Side-chain swaps in a nanobody against NTF2-related export protein

Target, NTF2-related export protein: MPPTEDLAAKIDQASEAGEQFAKLYYETFDKKRHMLNKLYLDSATMVWNGNGVSGLESIQKYLEGLPVTEHRMESLDCQPISDKVSGGQFSIIVKTYGTVKYQNRKAKTFHQNFMLTSQNNVWKVVSDSFRFQD

Starting nanobody, numbered sequentially along the chain: QLQLVETGGGLVKPGGSLRLSCVVSGFKFRKQALAWVRQAPGKELEWVSSISVYTGNPYYEDSVKGRFTISTDNAKNTLYLQMSSLKPEDTAVYYCARIEQFFGEPYYWGQGTQVTVSS

Predicted complex (target, then binder):
Amino acid sequence: MPPTEDLAAKIDQASEAGEQFAKLYYETFDKKRHMLNKLYLDSATMVWNGNGVSGLESIQKYLEGLPVTEHRMESLDCQPISDKVSGGQFSIIVKTYGTVKYQNRKAKTFHQNFMLTSQNNVWKVVSDSFRFQD
Amino acid sequence: QLQLVETGGGLVKPGGSLRLSCVVSGFKFRKQALAWVRQAPGKELEWVSSISVYTGNPYYEDSVKGRFTISTDNAKNTLYLQMSSLKPEDTAVYYCARIEQFFGEPYYWGQGTQVTVSS
Repeated sequence: MPPTEDLAAKIDQASEAGEQFAKLYYETFDKKRHMLNKLYLDSATMVWNGNGVSGLESIQKYLEGLPVTEHRMESLDCQPISDKVSGGQFSIIVKTYGTVKYQNRKAKTFHQNFMLTSQNNVWKVVSDSFRFQD
Repeated sequence: QLQLVETGGGLVKPGGSLRLSCVVSGFKFRKQALAWVRQAPGKELEWVSSISVYTGNPYYEDSVKGRFTISTDNAKNTLYLQMSSLKPEDTAVYYCARIEQFFGEPYYWGQGTQVTVSS
């Protein structure tokens, strides 16, 4: 089905928001990790390399407990979620692929998937799934 | 160079109306979340209203809902705030701001325009 004008605008916004989000997310993770939790909804969920974490306080504790990191994002895919699936909220999927170097370790390949939703013109993470790729 | 230039402020009696304008240059207007924020004397900066230029979705602080209308004119790269039923407590310097769309904080704003509501 060809996109309508409204759908085309949503696709463009998803691509731009997704790109800006990914850059900000990893910069915040690497350099301002104490602020990273502010990118998540209070009710967000995370699966980090198979370890499930639910709720903002638990996510903050988990992420702040990780070693110092240097992420390099190598590829990114963004797409809007259909209104029929999202229940009418503007939501997007952001998929990233890249490498992360822990301070005293060799770089590891990772992939990460985010679901973002827009509330009051501000994007927040609903769900997050990170995994090392070997 | 990013510039945000606010105009349209002035002195108005309670119950009156004003339209604020903000001309935006130096970035892609249609791809932004923009806001009006205000600061009354001796008070902290207060968020008033925001809009996604892409989707047109407006949001309002509760105390202005139903009285203020935020809008854009994409051809003129201009953000507007139509204010009606003005009250003395609306007295403030009003700033047009670019909203960081992930942390939700205003991070770039103009010089402001004074709105004074008094008898």

All structures and outcomes here are computed predictions, and none is confirmed by experiment.

Step 1. In the variant with p.Tyr54Asn, p.Tyr59Lys and p.Phe103Ser, the predicted bond with the target is weaker than in the starting design. The swaps replace aromatic rings in the binder's CDR2 and CDR3 loops with polar groups. Neither design docks reliably, so contacts cannot explain the difference. The starting design remains the baseline.

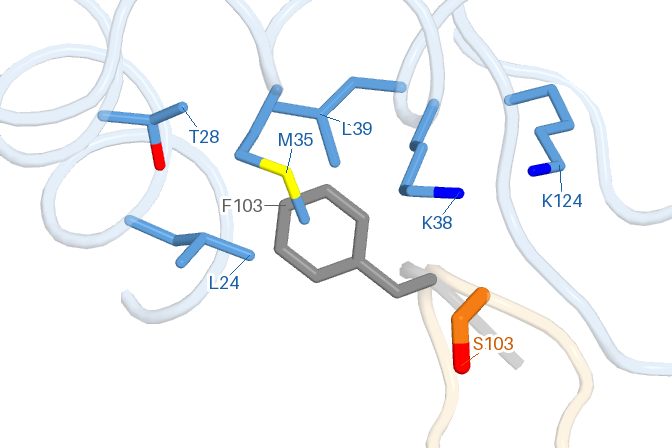
The p.Phe103Ser swap, old side chain gray and new one orange, with target residues including Leu24, Met35 and Leu39 in blue. In every panel, a dashed line is a polar contact in that particular model; a bond that most other predictions lack is treated as absent in the text.

Step 2. The interface after p.Tyr59Ser and p.Phe103Asn is predicted to be far more stable. A defined binding arrangement appears, in which Ser59 in CDR2 hydrogen-bonds to target loop residue Asn120 and Asn103 in CDR3 grazes target Val122. A small hydroxyl side chain may suit that loop better than a bulky ring, although the swaps' effects cannot be separated. Both enter the baseline.

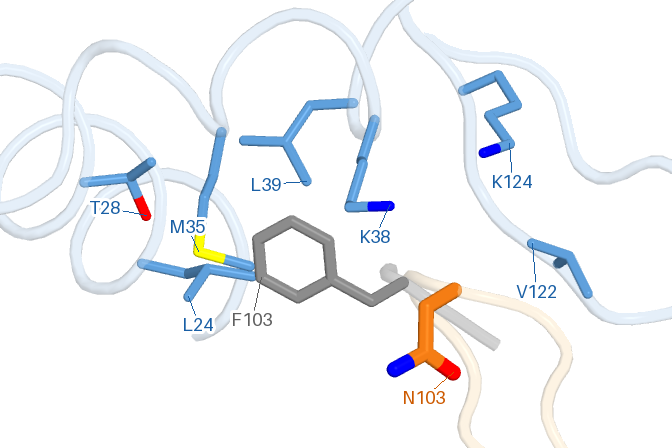
The p.Phe103Asn swap with target Leu24, Leu39, Val122 and Lys124.

Step 3. When p.Ser52Asn is applied, modelled contact with the target weakens. Ser52 in CDR2 only brushes target Asn121, whereas the longer asparagine hydrogen-bonds to the backbone and side chain of target Ser118. These added bonds do not explain the decline. The baseline keeps Ser52.

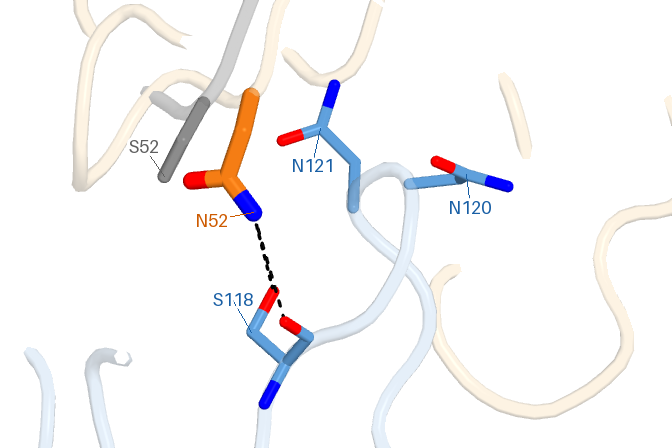
The p.Ser52Asn swap with target Ser118, Asn120 and Asn121.

Step 4. Engineered into the baseline, p.Asn57Ile greatly loosens predicted binding. Asn57 in CDR2 lies at the edge of contact with target Gly88, and with the branched, nonpolar isoleucine the binder has no dependable placement. So faint a contact says little about why the loss is large. The swap is dropped.

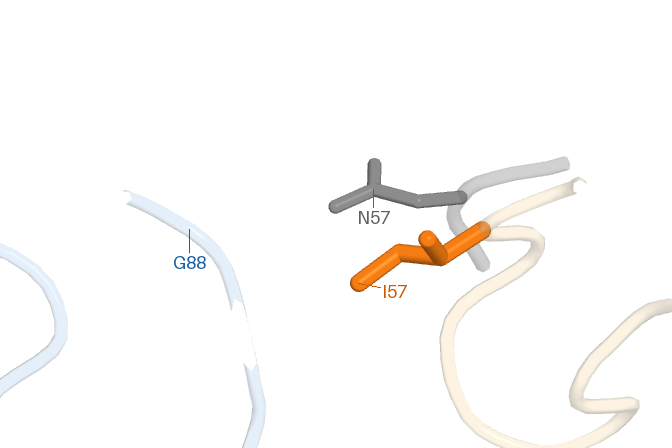
The p.Asn57Ile variant laid onto the earlier design's pose, with target Gly88.

Step 5. Once p.Thr55Val is in place, the binder is expected to bind far more loosely. Thr55 in CDR2 lightly touches target Gly88 and Phe90. Valine keeps its shape but trades the hydroxyl for a methyl, and the docking becomes uncertain. The hydroxyl may matter in this arrangement, though it shows no hydrogen bond to the target. The baseline is unchanged.

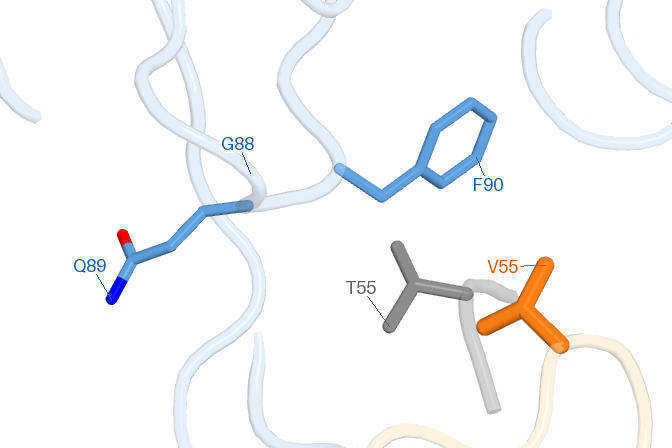
The p.Thr55Val variant laid onto the earlier design's pose, with target Gly88, Gln89 and Phe90.

Step 6. In the p.Asn103Asp variant, the computed bond with the target is much weaker than in the baseline. Asn103 just reaches target Val122, and the similarly sized aspartate leaves no clear binding mode. A negative charge may be costly near nonpolar surface, where it would have to shed water. The swap is discarded.

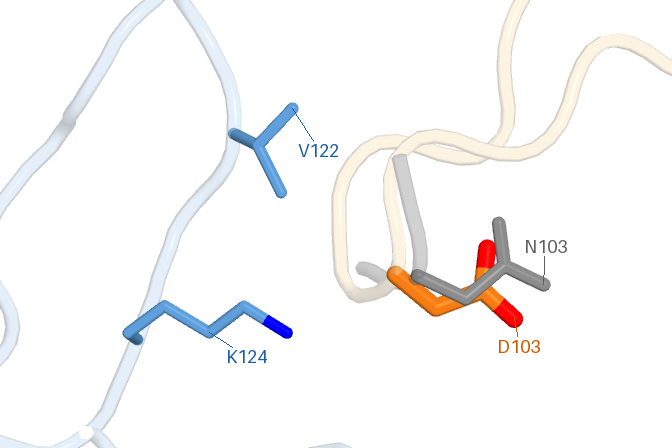
The p.Asn103Asp swap with target Val122 and Lys124.

Step 7. The modelled interface after p.Phe102Tyr is far less stable. Phe102 in CDR3 nestles against Gln20, Phe21 and Leu24 on a target helix and Trp123 on a target strand. Tyrosine adds only a hydroxyl, yet the binder no longer settles on the target. This suggests a snug, largely hydrophobic pocket with no room or partner for that group. Phe102 stays.

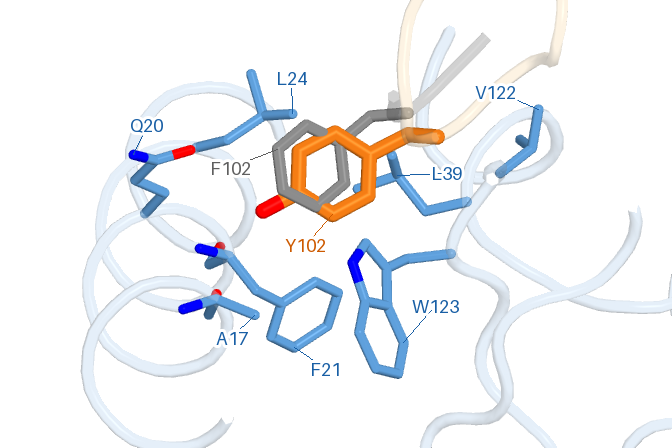
The p.Phe102Tyr variant laid onto the earlier design's pose, with target Gln20, Phe21, Leu24 and Trp123.

Step 8. When p.Tyr54Met and p.Gln101Glu are applied, contact with the target is expected to weaken sharply. Tyr54 in CDR2 rests against target Gln13, Phe90, Ser118 and Trp123, and hydrogen-bonds to the last. Gln101 in CDR3 lies against the same tryptophan, with hydrogen bonds that include a backbone-to-backbone link. The variant cannot be placed reliably. Disturbing the hold on Trp123 is a possible cause, but either swap could be responsible. Neither is kept.

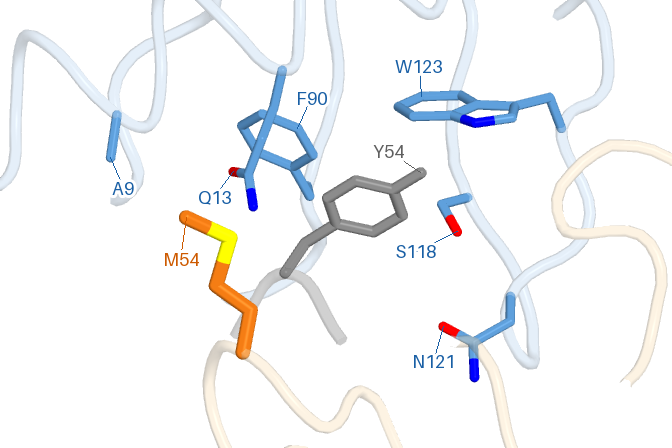
The p.Tyr54Met swap laid onto the earlier design's pose, with target Gln13, Phe90, Ser118 and Trp123.

Step 9. Engineered together into the baseline, p.Ala33Val, p.Thr55Val and p.Asn103Phe tighten predicted binding. Val33 in CDR1 sits against target Asn121, as alanine did. Val55 meets target helix residues Ala9 and Gln13, where threonine only skimmed Gly88 and Phe90. The restored Phe103 exchanges a marginal touch on target Val122 for packing against target Leu24, Met35, Lys38 and Leu39, a mostly nonpolar patch suited to a ring.

The binder also shifts. Its Ser50 gains hydrogen bonds to target Asn121 and the Asn120 backbone, and its Ser52 bonds to target Gln13. Binder Val53 leaves target Asn121, and binder Tyr54 leaves target Phe90. The shift may explain why Val55, harmful alone in step 5, is now accommodated. No single swap can take the credit, and all three carry forward.

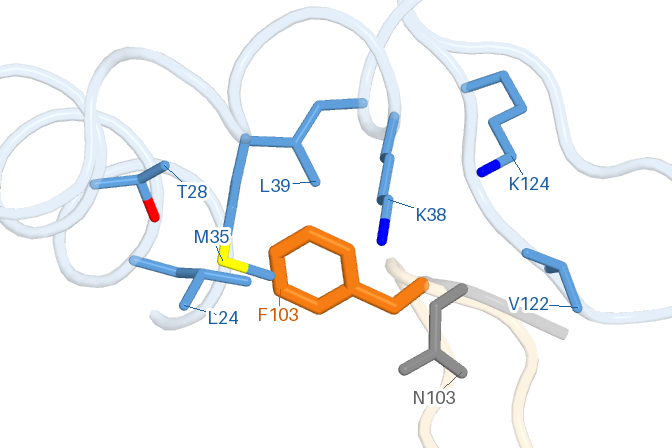
The p.Asn103Phe swap with target Leu24, Met35, Lys38 and Leu39.

Step 10. Once p.Ser50Arg and p.Gly104His are in place, the binder is predicted to bind much more loosely. Ser50 in CDR2 hydrogen-bonds to the target's Asn120–Asn121 loop, and Gly104 in CDR3 grazes target Val122. With both small residues enlarged, no convincing complex forms, perhaps through crowding at either site. The baseline stands.

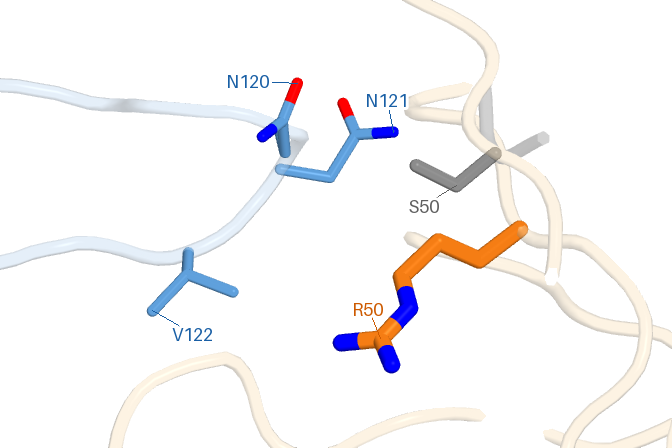
The p.Ser50Arg swap with target Asn120, Asn121 and Val122.

Step 11. In the variant with p.Phe102Asn, p.Phe103Tyr and p.Gly104Lys, the predicted bond is far weaker than in the baseline. Phe102 fills the site formed by target Ala17, Gln20, Phe21, Leu24 and Trp123, and its backbone hydrogen-bonds to target Lys124. Phe103 covers the neighbouring patch, while Gly104 skims target Val122. The more polar CDR3 gives no reliable docking, plausibly because hydrophobic burial is lost, though each swap's share is unknown. All are dropped.

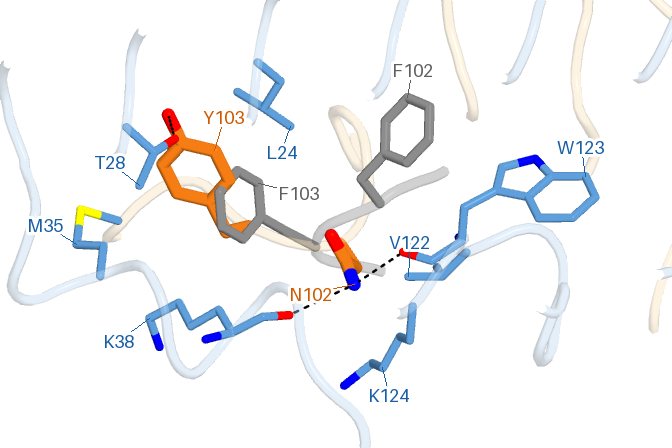
The p.Phe102Asn and p.Phe103Tyr swaps with target Leu24, Met35, Lys38 and Trp123.

Step 12. The interface after p.Asn57Ile is computed to be more stable. Ile57 retains the backbone hydrogen bond that asparagine makes to target Asn121 and adds packing against target Phe90. That nonpolar contact seems to outweigh the loss of binder Tyr54's hydrogen bond to target Asp12 and binder Val55's contact with target Gln13. The same swap is damaging in step 4, so its value probably depends on the shifted arrangement. Ile57 joins the baseline.

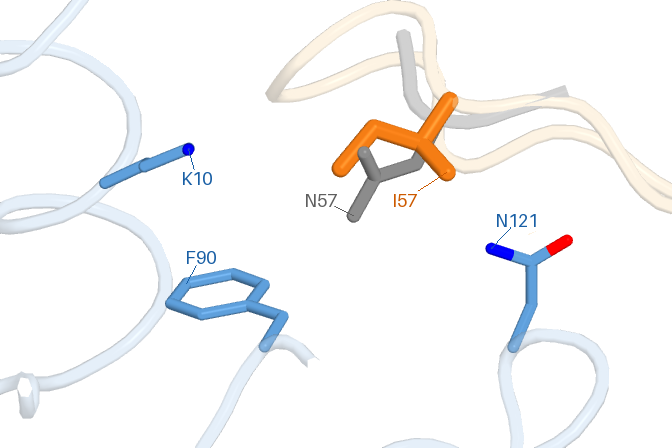
The p.Asn57Ile swap with target Lys10, Phe90 and Asn121.

Step 13. When p.Ser52Asn and p.Gln101Glu are applied, predicted contact with the target persists about unchanged. Asn52 gives up serine's hydrogen bond to target Gln13 and only brushes Gln13 and Asn121. Glu101 picks up a bond to Gln13 and keeps the hydrogen bonds to target Trp123, without glutamine's packing there. Binder Tyr54 regains its bond to target Asp12. Gains and losses appear to cancel, and the baseline stays.

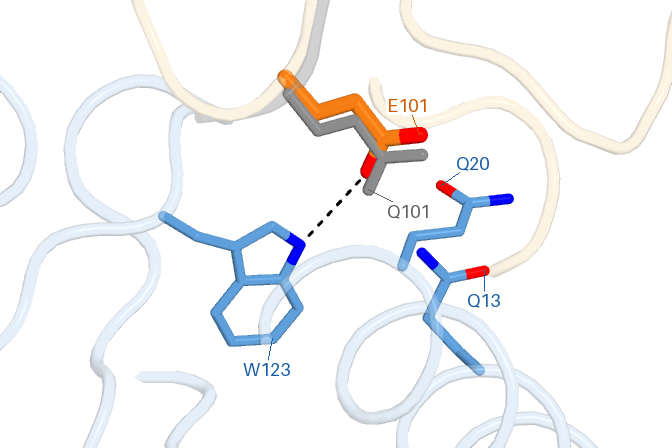
The p.Gln101Glu swap with target Gln13, Gln20 and Trp123.

Step 14. Engineered into the baseline, p.Tyr54Met tightens modelled binding. Tyrosine lies against target Gln13 and Glu16, whereas methionine lies against Asp12 and Gln13 on the same helix. Binder Arg30 gains a salt bridge to Asp12, binder Val55 returns to Gln13, and binder Ser52 moves its hydrogen bond from Gln13 to target Asn121. The slimmer, flexible side chain may let its neighbours fit the helix better. Met54 carries forward.

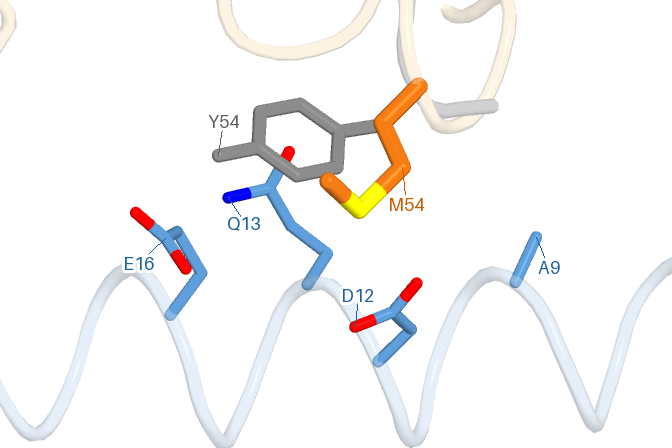
The p.Tyr54Met swap with target Ala9, Asp12, Gln13 and Glu16.

Step 15. Once p.Ser52Asn is in place, the binder is expected to bind about as before. Serine's hydrogen bond to target Asn121 gives way to one from asparagine to target Gln13, and binder Gln101 loses its bond to target Gln20. Unlike the arrangement in step 3, this one seems to accept either small polar residue. Ser52 is retained.

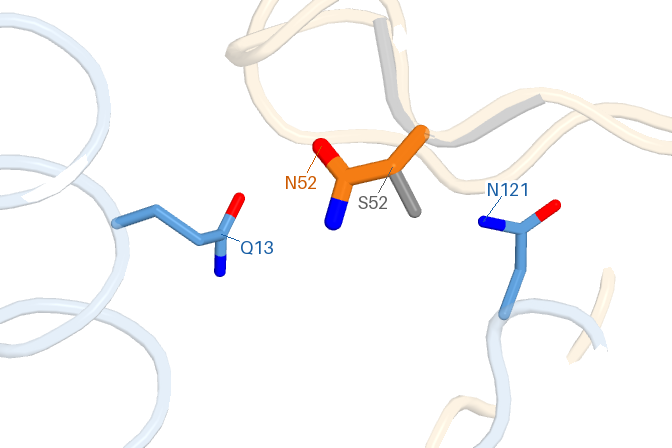
The p.Ser52Asn swap with target Gln13 and Asn121.

Step 16. In the p.Pro58Thr variant, the predicted bond is about as strong as in the baseline. Either residue at this CDR2 position makes only glancing contact with target Asn121, which suggests a peripheral role. Neighbouring Ser59 switches its hydrogen bond from target Asn120 to Asn121. The baseline keeps Pro58.

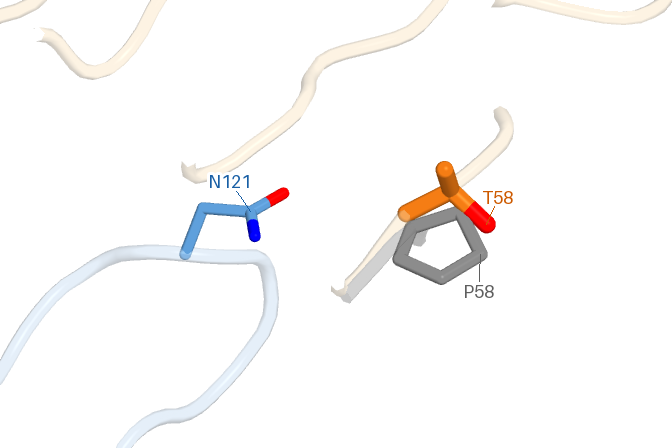
The p.Pro58Thr swap with target Asn121.

Step 17. The modelled interface after p.Lys28Asn and p.Ser52Asn is roughly as stable as before. Position 28 in CDR1 has no persistent target contact with either side chain. Asn52 again bonds to target Gln13 in place of Asn121, and binder Gln101 again lets go of target Gln20. The resemblance to step 15 suggests that the Lys28 charge matters little. Neither swap is kept.

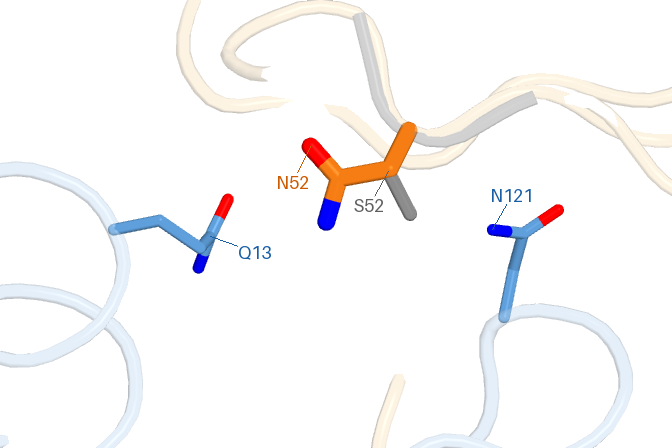
Binder p.Ser52Asn shown with target Gln13 and Asn121.

Step 18. When p.Lys31Tyr and p.Ser52Glu are applied, computed contact with the target weakens greatly. Lys31 in CDR1 lies against target Glu16 and forms a salt bridge with it, while Ser52 hydrogen-bonds to target Asn121. The variant has no trustworthy placement. Removing a positive charge and adding a negative one near an acidic helix may be unfavorable, as may the added bulk, but neither swap is isolated. Both are discarded.

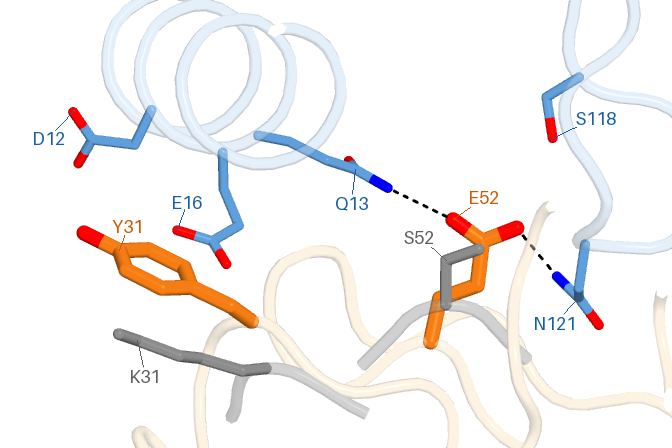
The p.Lys31Tyr and p.Ser52Glu swaps with target Asp12, Gln13, Glu16 and Asn121.

The best design overall is the baseline from step 14, predicted to bind far better than the start. It carries p.Ala33Val, p.Tyr54Met, p.Thr55Val, p.Asn57Ile and p.Tyr59Ser, and its interface is modelled with confidence.

Final sequence: QLQLVETGGGLVKPGGSLRLSCVVSGFKFRKQVLAWVRQAPGKELEWVSSISVMVGIPSYEDSVKGRFTISTDNAKNTLYLQMSSLKPEDTAVYYCARIEQFFGEPYYWGQGTQVTVSS

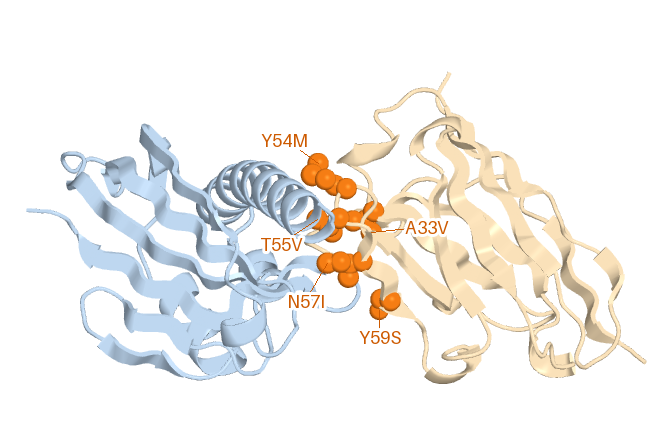
The whole final complex, with the target pale blue, the binder pale orange and side chains that differ from the start as orange spheres.

Against this target, the predictions favor a hydrophobic CDR3 tip, with Phe102 between the target's Ala17–Leu24 helical stretch and Trp123, and Phe103 against target Leu24, Lys38 and Leu39. Beside them, position 101 suits a hydrogen-bonding partner for target Trp123, such as glutamine.

In CDR2, they favor nonpolar, nonaromatic side chains at 54, 55 and 57, covering the target's Ala9–Gln13 stretch and Phe90. Small polar residues at 50, 52 and 59 hydrogen-bond to the target's Asn120–Asn121 loop, which binder framework residue Trp47 also touches. In CDR1, positive charges at 30 and 31 pair with target Asp12 and Glu16.

The predictions disfavor an added hydroxyl at binder position 102 and aspartate at 103. On the less direct evidence of combined swaps, they also disfavor bulky residues at 50 and 104, and loss of Lys31 together with glutamate at 52. The preferences at 54, 55 and 57 are conditional: these nonpolar swaps appear in improved designs only with the shifted arrangement, so a swap that fails in one setting can merit another test when the binder moves.